User: The target is a bacterial molybdenum cofactor carrier, and the binder is an 84-residue minibinder.

Target: MRLKKIISGGQTGADQGALDAAIALNIPHGGWIPKGRKTEAGPLPPQYQLQEMPTASYPARTEKNVLDSDGTVIITYGSLAGGSALTRKLARQHGRSCLHIDLYANSIPEAAKAIRKWIGENDISVLNVAGSRESKRPGIQDITHQIIVDVLEKL

Starting design: KLSNFMIVFKTGKKVGNELIEKYGSEKLDPYEYGDAFANIKLSDNPSEEEVEKSINEVMKKVKKPVLLEYLELVKEESLEGIRQ

How does the starting design sit on the target?

Advisor: Mainly through two helices. On the binder's first helix, F5 and M6 rest against target Q93, F9 fills a patch formed by target P59, E63, L86 and L90, and K13 pairs with target E63. On the second, Y31 meets target Y58, D35 pairs with target R133, and F37 and A38 cover target L86. The following loop reaches target K89 and Q93. All structures and binding outcomes here are predictions, with no measurements behind them.

User: In what direction, if any, would M6→Y/F9→V move binding?

Advisor: Sharply downward, as predicted. Binder M6 lies against target Q93 and F9 spans the largely nonpolar patch, whereas the variant cannot be placed reliably. Valine probably leaves that patch underfilled, though the tyrosine may share the blame.

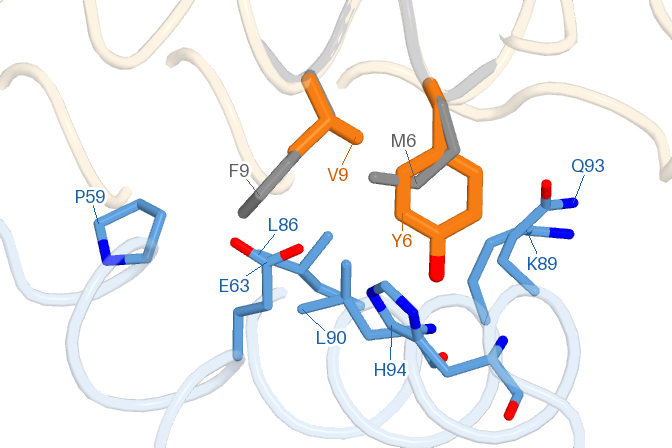
M6→Y/F9→V overlaid on the earlier pose near target P59, L86 and Q93, with old side chains gray, new ones orange and target residues blue. These views use one predicted model apiece and draw its polar contacts as dashes; the text follows the consensus of the predictions, so the two can differ.

User: Does S25→E favour or disfavour binding?

Advisor: It favours predicted binding and becomes the running best. Binder S25, in a loop, has no lasting contact, while glutamate just reaches target K38 and A56. Binder D35 also gains packing and a hydrogen bond with target Y58. Attraction to the lysine may help, but the direct contact is faint.

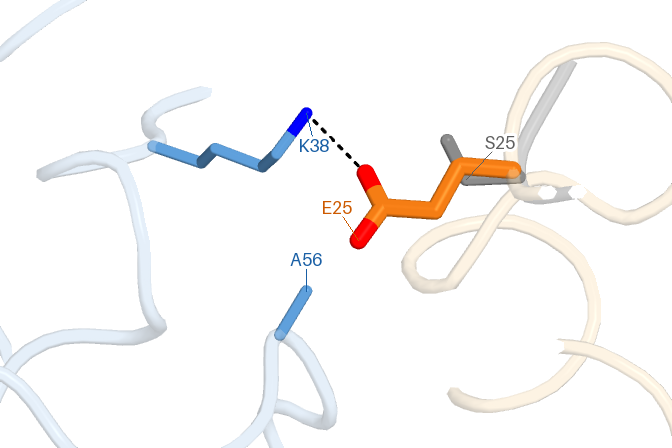
S25→E beside target K38 and A56.

User: Tell me what P30→I/L42→E does to affinity.

Advisor: It lowers predicted affinity. On the second helix, position 30 trades target A56 for Y58. In the loop, position 42 still touches target K89 but loses its backbone hydrogen bond there. Binder F5 and N17 gain contacts, while Y33 and D35 let go of target S57 and Y58. Those losses may outweigh the gains.

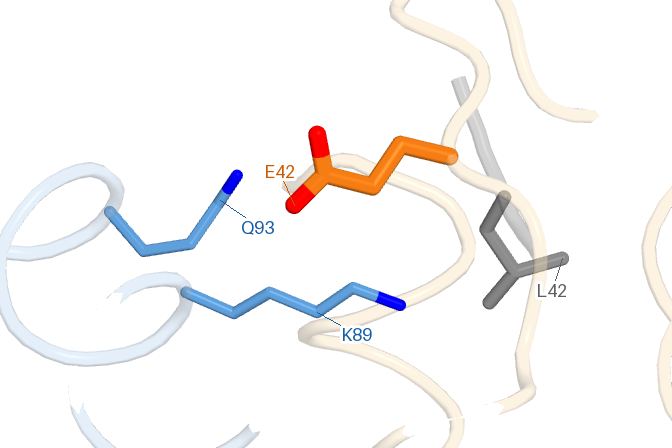
L42→E near target K89 and Q93, with the old binder overlaid on the new pose.

User: Relative to the running best, is N17→D/D44→I tighter or looser?

Advisor: Looser, by prediction. Binder position 17 only grazes target T55 either way. I44 keeps the loop's backbone hydrogen bond to target Q93 and adds packing against R92, but binder D35 stops packing against target Y58. These contacts do not clearly explain the decline.

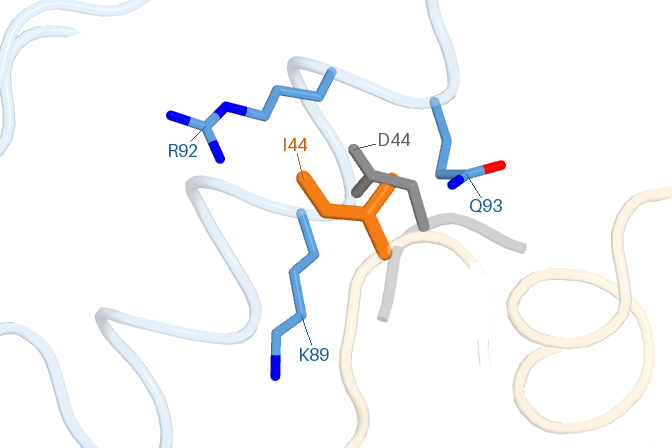
D44→I beside target K89, R92 and Q93.

User: Which way, if any, would D35→W move binding?

Advisor: Far downward in the prediction. Binder D35 hydrogen-bonds to target Y58 and forms a salt bridge with R133. With tryptophan, no dependable complex emerges. It removes the charge and probably crowds a site suited to a short polar side chain.

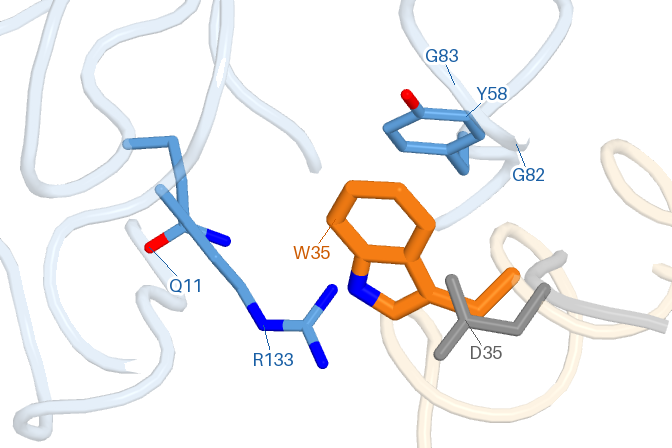
D35→W among target Y58, G82, G83 and R133.

User: Comment on whether A38→S favours or disfavours binding.

Advisor: It disfavours predicted binding. Binder A38, on the second helix, nestles against target G82 and L86. Serine keeps only G82, and binder D35 loses packing and a hydrogen bond with target Y58. A hydroxyl seems a poorer neighbour for leucine than a plain methyl group.

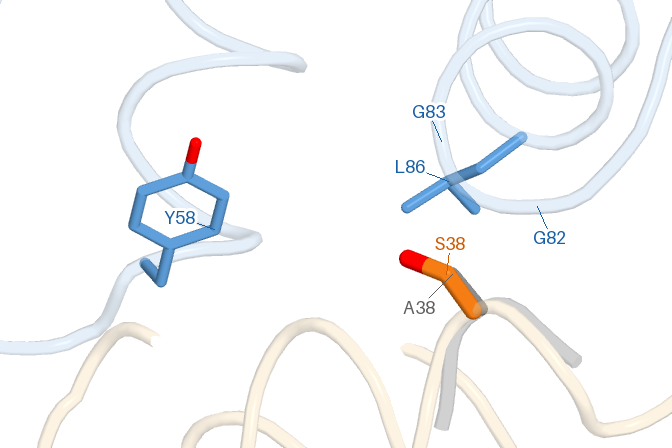
A38→S near target Y58, G82 and L86.

User: What does E25→I/G34→I do to affinity?

Advisor: It greatly lowers computed affinity. Binder E25 skims target K38 and A56, and the backbone of G34 hydrogen-bonds to target Y58. The variant has no trustworthy placement. Glycine may let the second helix approach more closely than isoleucine can, although neither replacement is isolated.

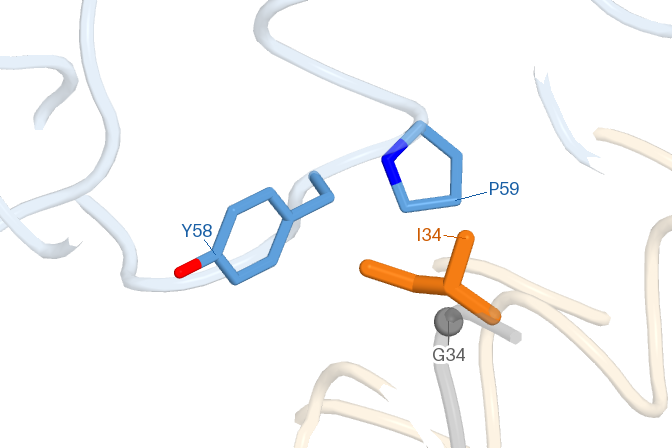
G34→I beside target Y58 and P59.

User: Is G34→N/D44→L a tighter or a looser binder than the running best?

Advisor: Much looser, as modelled. Binder G34 and D44 make backbone hydrogen bonds to target Y58 and Q93 respectively, and the variant's position is too uncertain to read contacts from. Losing glycine is common to this variant and the previous one, which suggests little room at position 34.

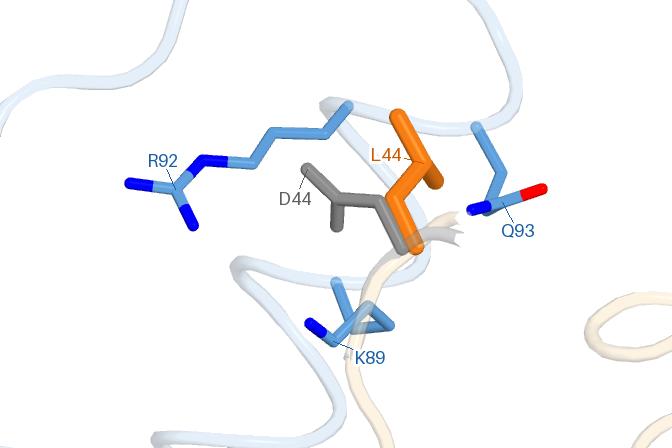
D44→L overlaid on the earlier pose near target K89, R92 and Q93.

User: In what direction, if any, would K13→V/K61→G move binding?

Advisor: Strongly upward in the prediction, and both replacements join E25 in the running best. On the first helix, V13 keeps the contact with target A60 but gives up lysine's salt bridge to E63, while binder N17 settles against target T55. Position 61, on the third helix, has no lasting contact before or after. A compact nonpolar side chain may suit the target alanine, but the contacts explain neither the size of the gain nor which replacement supplies it.

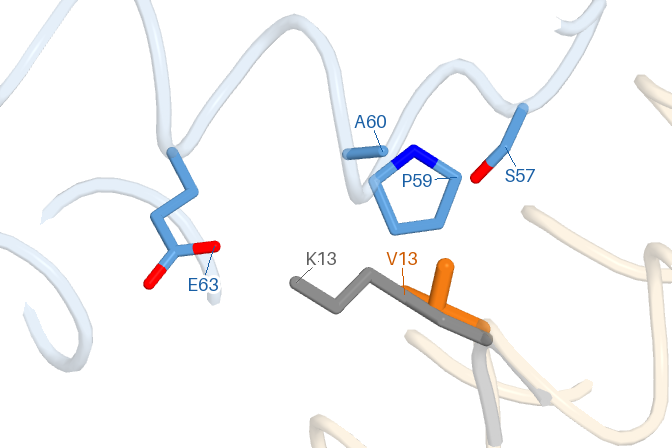
K13→V near target P59, A60 and E63.

User: Would Y31→D favour or disfavour binding?

Advisor: Neither, by prediction, so Y31 stays. This binder tyrosine lies against target K38, T39 and Y58, and hydrogen-bonds to Q11 and the K38 backbone. Aspartate instead forms a salt bridge with target K38, which binder E25 loses, and binder Y33 gains a hydrogen bond to target S57. The exchanges apparently balance.

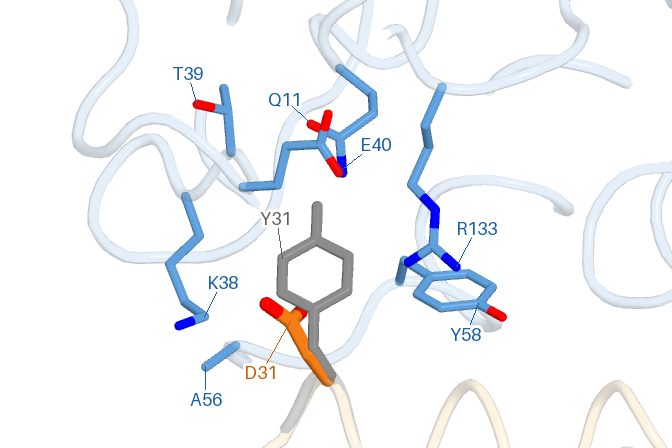
Y31→D among target Q11, K38, T39 and Y58.

User: Tell me what F9→Y/F37→K does to affinity.

Advisor: It lowers expected affinity severely. Both binder phenylalanines touch target L86, one from each interface helix, and the variant finds no convincing fit. Bringing a hydroxyl and a charge into this nonpolar area is probably costly, but their effects cannot be separated.

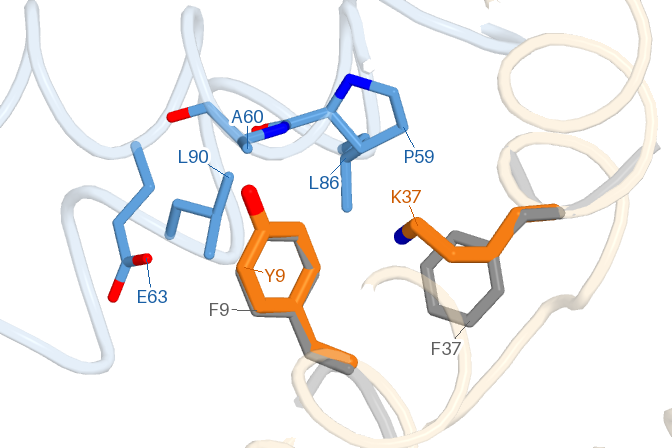
F9→Y/F37→K overlaid on the earlier pose near target P59, L86 and L90.

User: Against the running best, is E25→W/Y31→E tighter or looser?

Advisor: Neither; predicted affinity is about equal, and the running best stands. W25 swaps the salt bridge to target K38 for packing on K35, K38 and A56. E31 keeps target Q11 and Y58 and pairs with R133, but sits near the like-charged target E40. Binder G34 and D35 lose hydrogen bonds to target Y58, perhaps offsetting the new contacts.

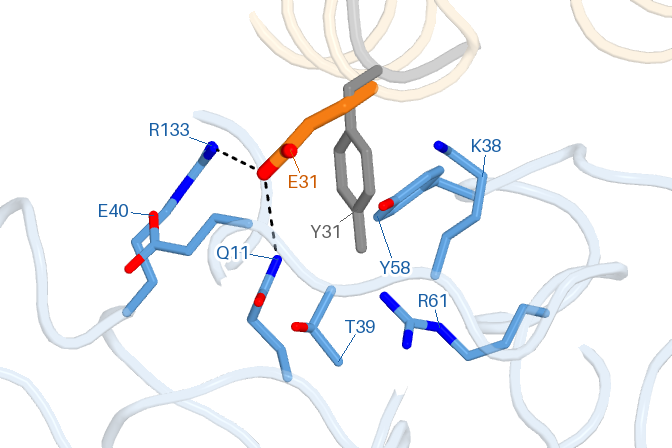
Y31→E among target Q11, E40, Y58 and R133.

User: Which way, if any, would F9→K/K10→D/A38→I move binding?

Advisor: Steeply downward, as computed. K9 pairs with target E63 and keeps L90 but leaves P59 and L86. D10 replaces a salt bridge to target E63 with a like charge. I38 reaches target Y58 and G83 but loses L86, as does binder F37. Uncovering that leucine and repelling the glutamate are both plausible causes.

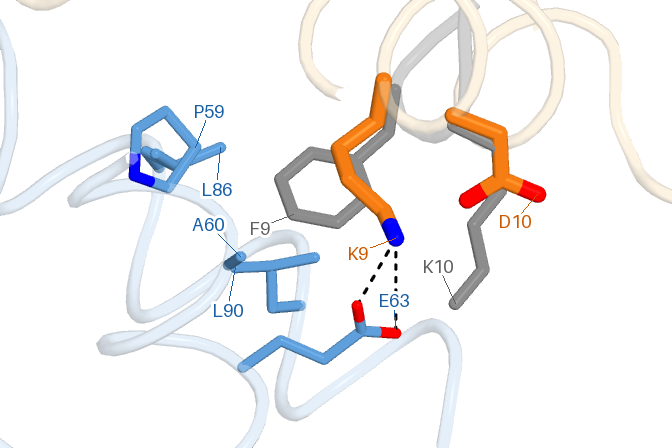
F9→K/K10→D near target P59, E63, L86 and L90.

User: Does Y31→L/K41→D/D44→L favour or disfavour binding?

Advisor: It favours modelled binding, and all three replacements enter the running best. L31 gives up tyrosine's hydrogen bonds and lies against target E40, Y58 and R133. In the loop, D41 forms a salt bridge with target K89, where binder K41 has no steady partner. L44 loses the bridge that D44 makes to that lysine, but packs along target K89, R92 and Q93 and keeps its backbone hydrogen bond. The loop seems to retain charge pairing while adding packing, though no single replacement can take the credit.

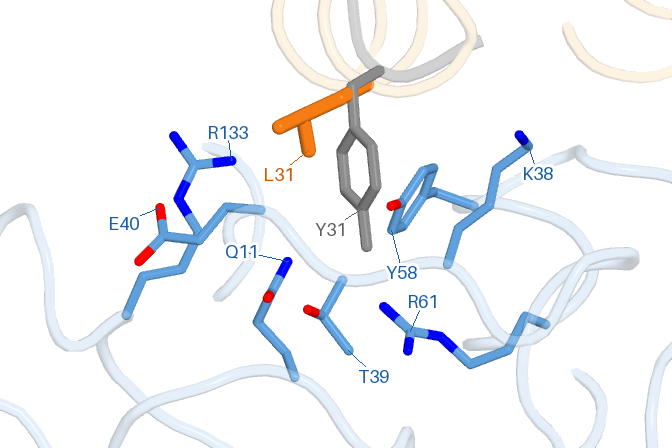
Y31→L among target E40, Y58 and R133.

User: What does F9→D do to affinity?

Advisor: It lowers predicted affinity drastically. The binder ring covering target P59, E63, L86 and L90 is gone, and no reliable arrangement remains. This lone replacement shows that position 9 matters: aspartate is probably too short, costly to bury and repelled by target E63.

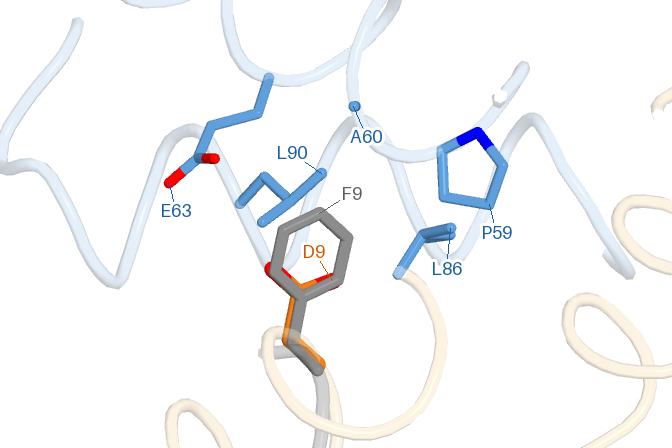
F9→D overlaid on the earlier pose near target P59, E63, L86 and L90.

User: Is F5→V/Y33→L tighter or looser than the running best?

Advisor: Far looser, by prediction. Binder F5 leans on target K89 and Q93, while Y33 merely brushes target S57. The variant cannot be positioned with confidence. Shrinking F5 looks the likelier cause, since its contact is more substantial.

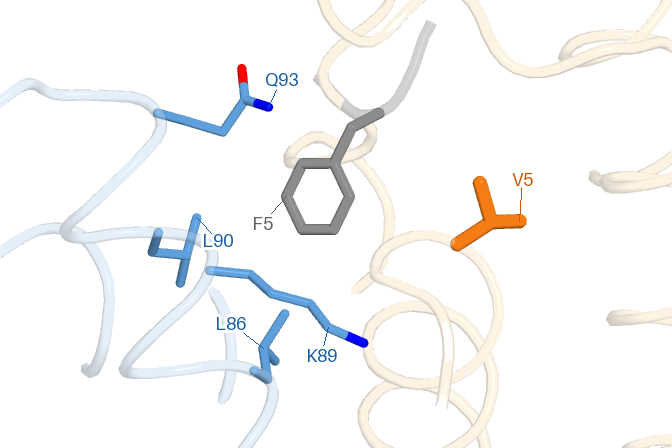
F5→V overlaid on the earlier pose near target K89 and Q93.

User: In what direction, if any, would F9→H/Y33→A move binding?

Advisor: Predicted binding stays roughly put, as does the running best. H9 loses target L86 but keeps P59, E63 and L90, adding a hydrogen bond to E63. A33 leaves target S57, and binder V13 picks up target P59. Histidine may supply a ring that fits, with polarity the glutamate can use. Tolerance of alanine at 33 also points toward F5 in the previous variant.

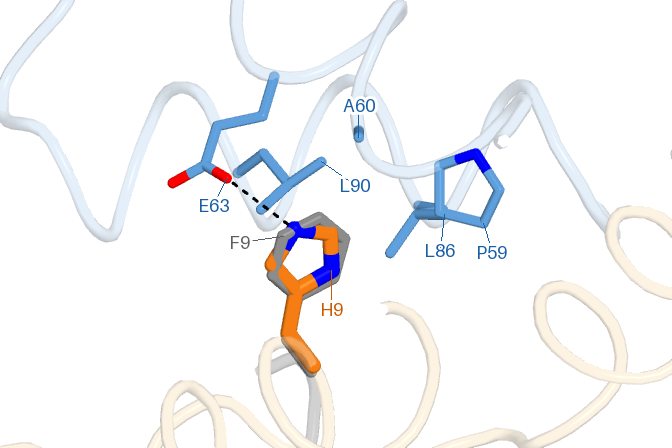
F9→H among target P59, E63, L86 and L90.

User: Comment on whether F37→I/D41→K/L42→N favours or disfavours binding.

Advisor: It strongly disfavours predicted binding. Binder F37 covers target P59 and L86, while D41 and the L42 backbone hold target K89. The variant yields no credible complex. Earlier designs dock with lysine at 41, so that residue alone seems an insufficient explanation; losing the ring or disturbing the loop may contribute.

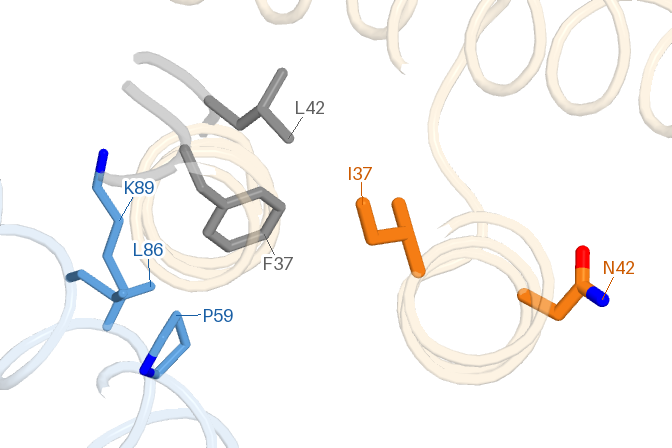
F37→I/L42→N overlaid on the earlier pose near target P59, L86 and K89.

User: Which design comes out best overall?

Advisor: The one carrying K13→V/S25→E/Y31→L/K41→D/D44→L/K61→G. It is predicted to bind far better than the start, with a confidently modelled interface.

Final design: KLSNFMIVFKTGVKVGNELIEKYGEEKLDPLEYGDAFANIDLSLNPSEEEVEKSINEVMKGVKKPVLLEYLELVKEESLEGIRQ

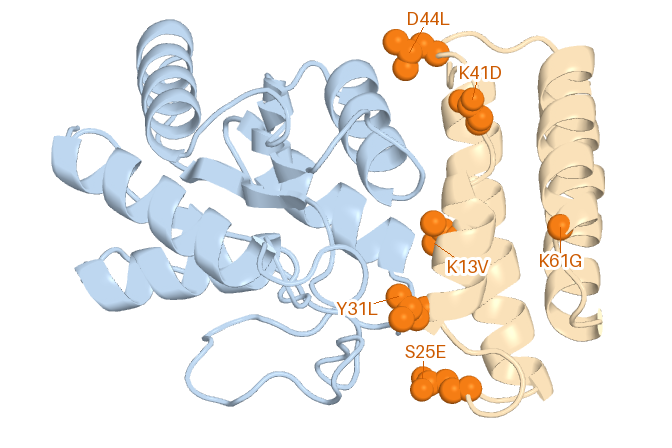
The whole final complex, with the target pale blue, the binder pale orange and side chains that differ from the start as orange spheres.

User: What does this target want from a binder?

Advisor: The predictions favour nonpolar cover over target P59, L86 and L90, supplied by binder F9, F37 and a small A38, with F5 alongside on target K89 and Q93. Position 9 suits phenylalanine and appears to tolerate histidine. Near target Y58, they favour glycine at binder position 34 and aspartate at 35, paired with target R133.

Around that centre, they favour complementary charges: binder K10 with target E63, binder E25 with target K38, and binder D41 with target K89. The loop backbone at binder 42 and 44 hydrogen-bonds to target K89 and Q93. Valine at 13 and leucines at 31 and 44 belong to improved combinations, though their separate contributions are unknown and position 31 accepts varied chemistry.

The clearest things to avoid are aspartate at 9, tryptophan at 35 and serine at 38, each of which weakens predicted binding alone. With less certainty, because other replacements accompany them, the predictions also argue against valine, lysine or tyrosine at 9, a negative charge at 10, a larger residue at 34, and removing the rings at 5 or 37.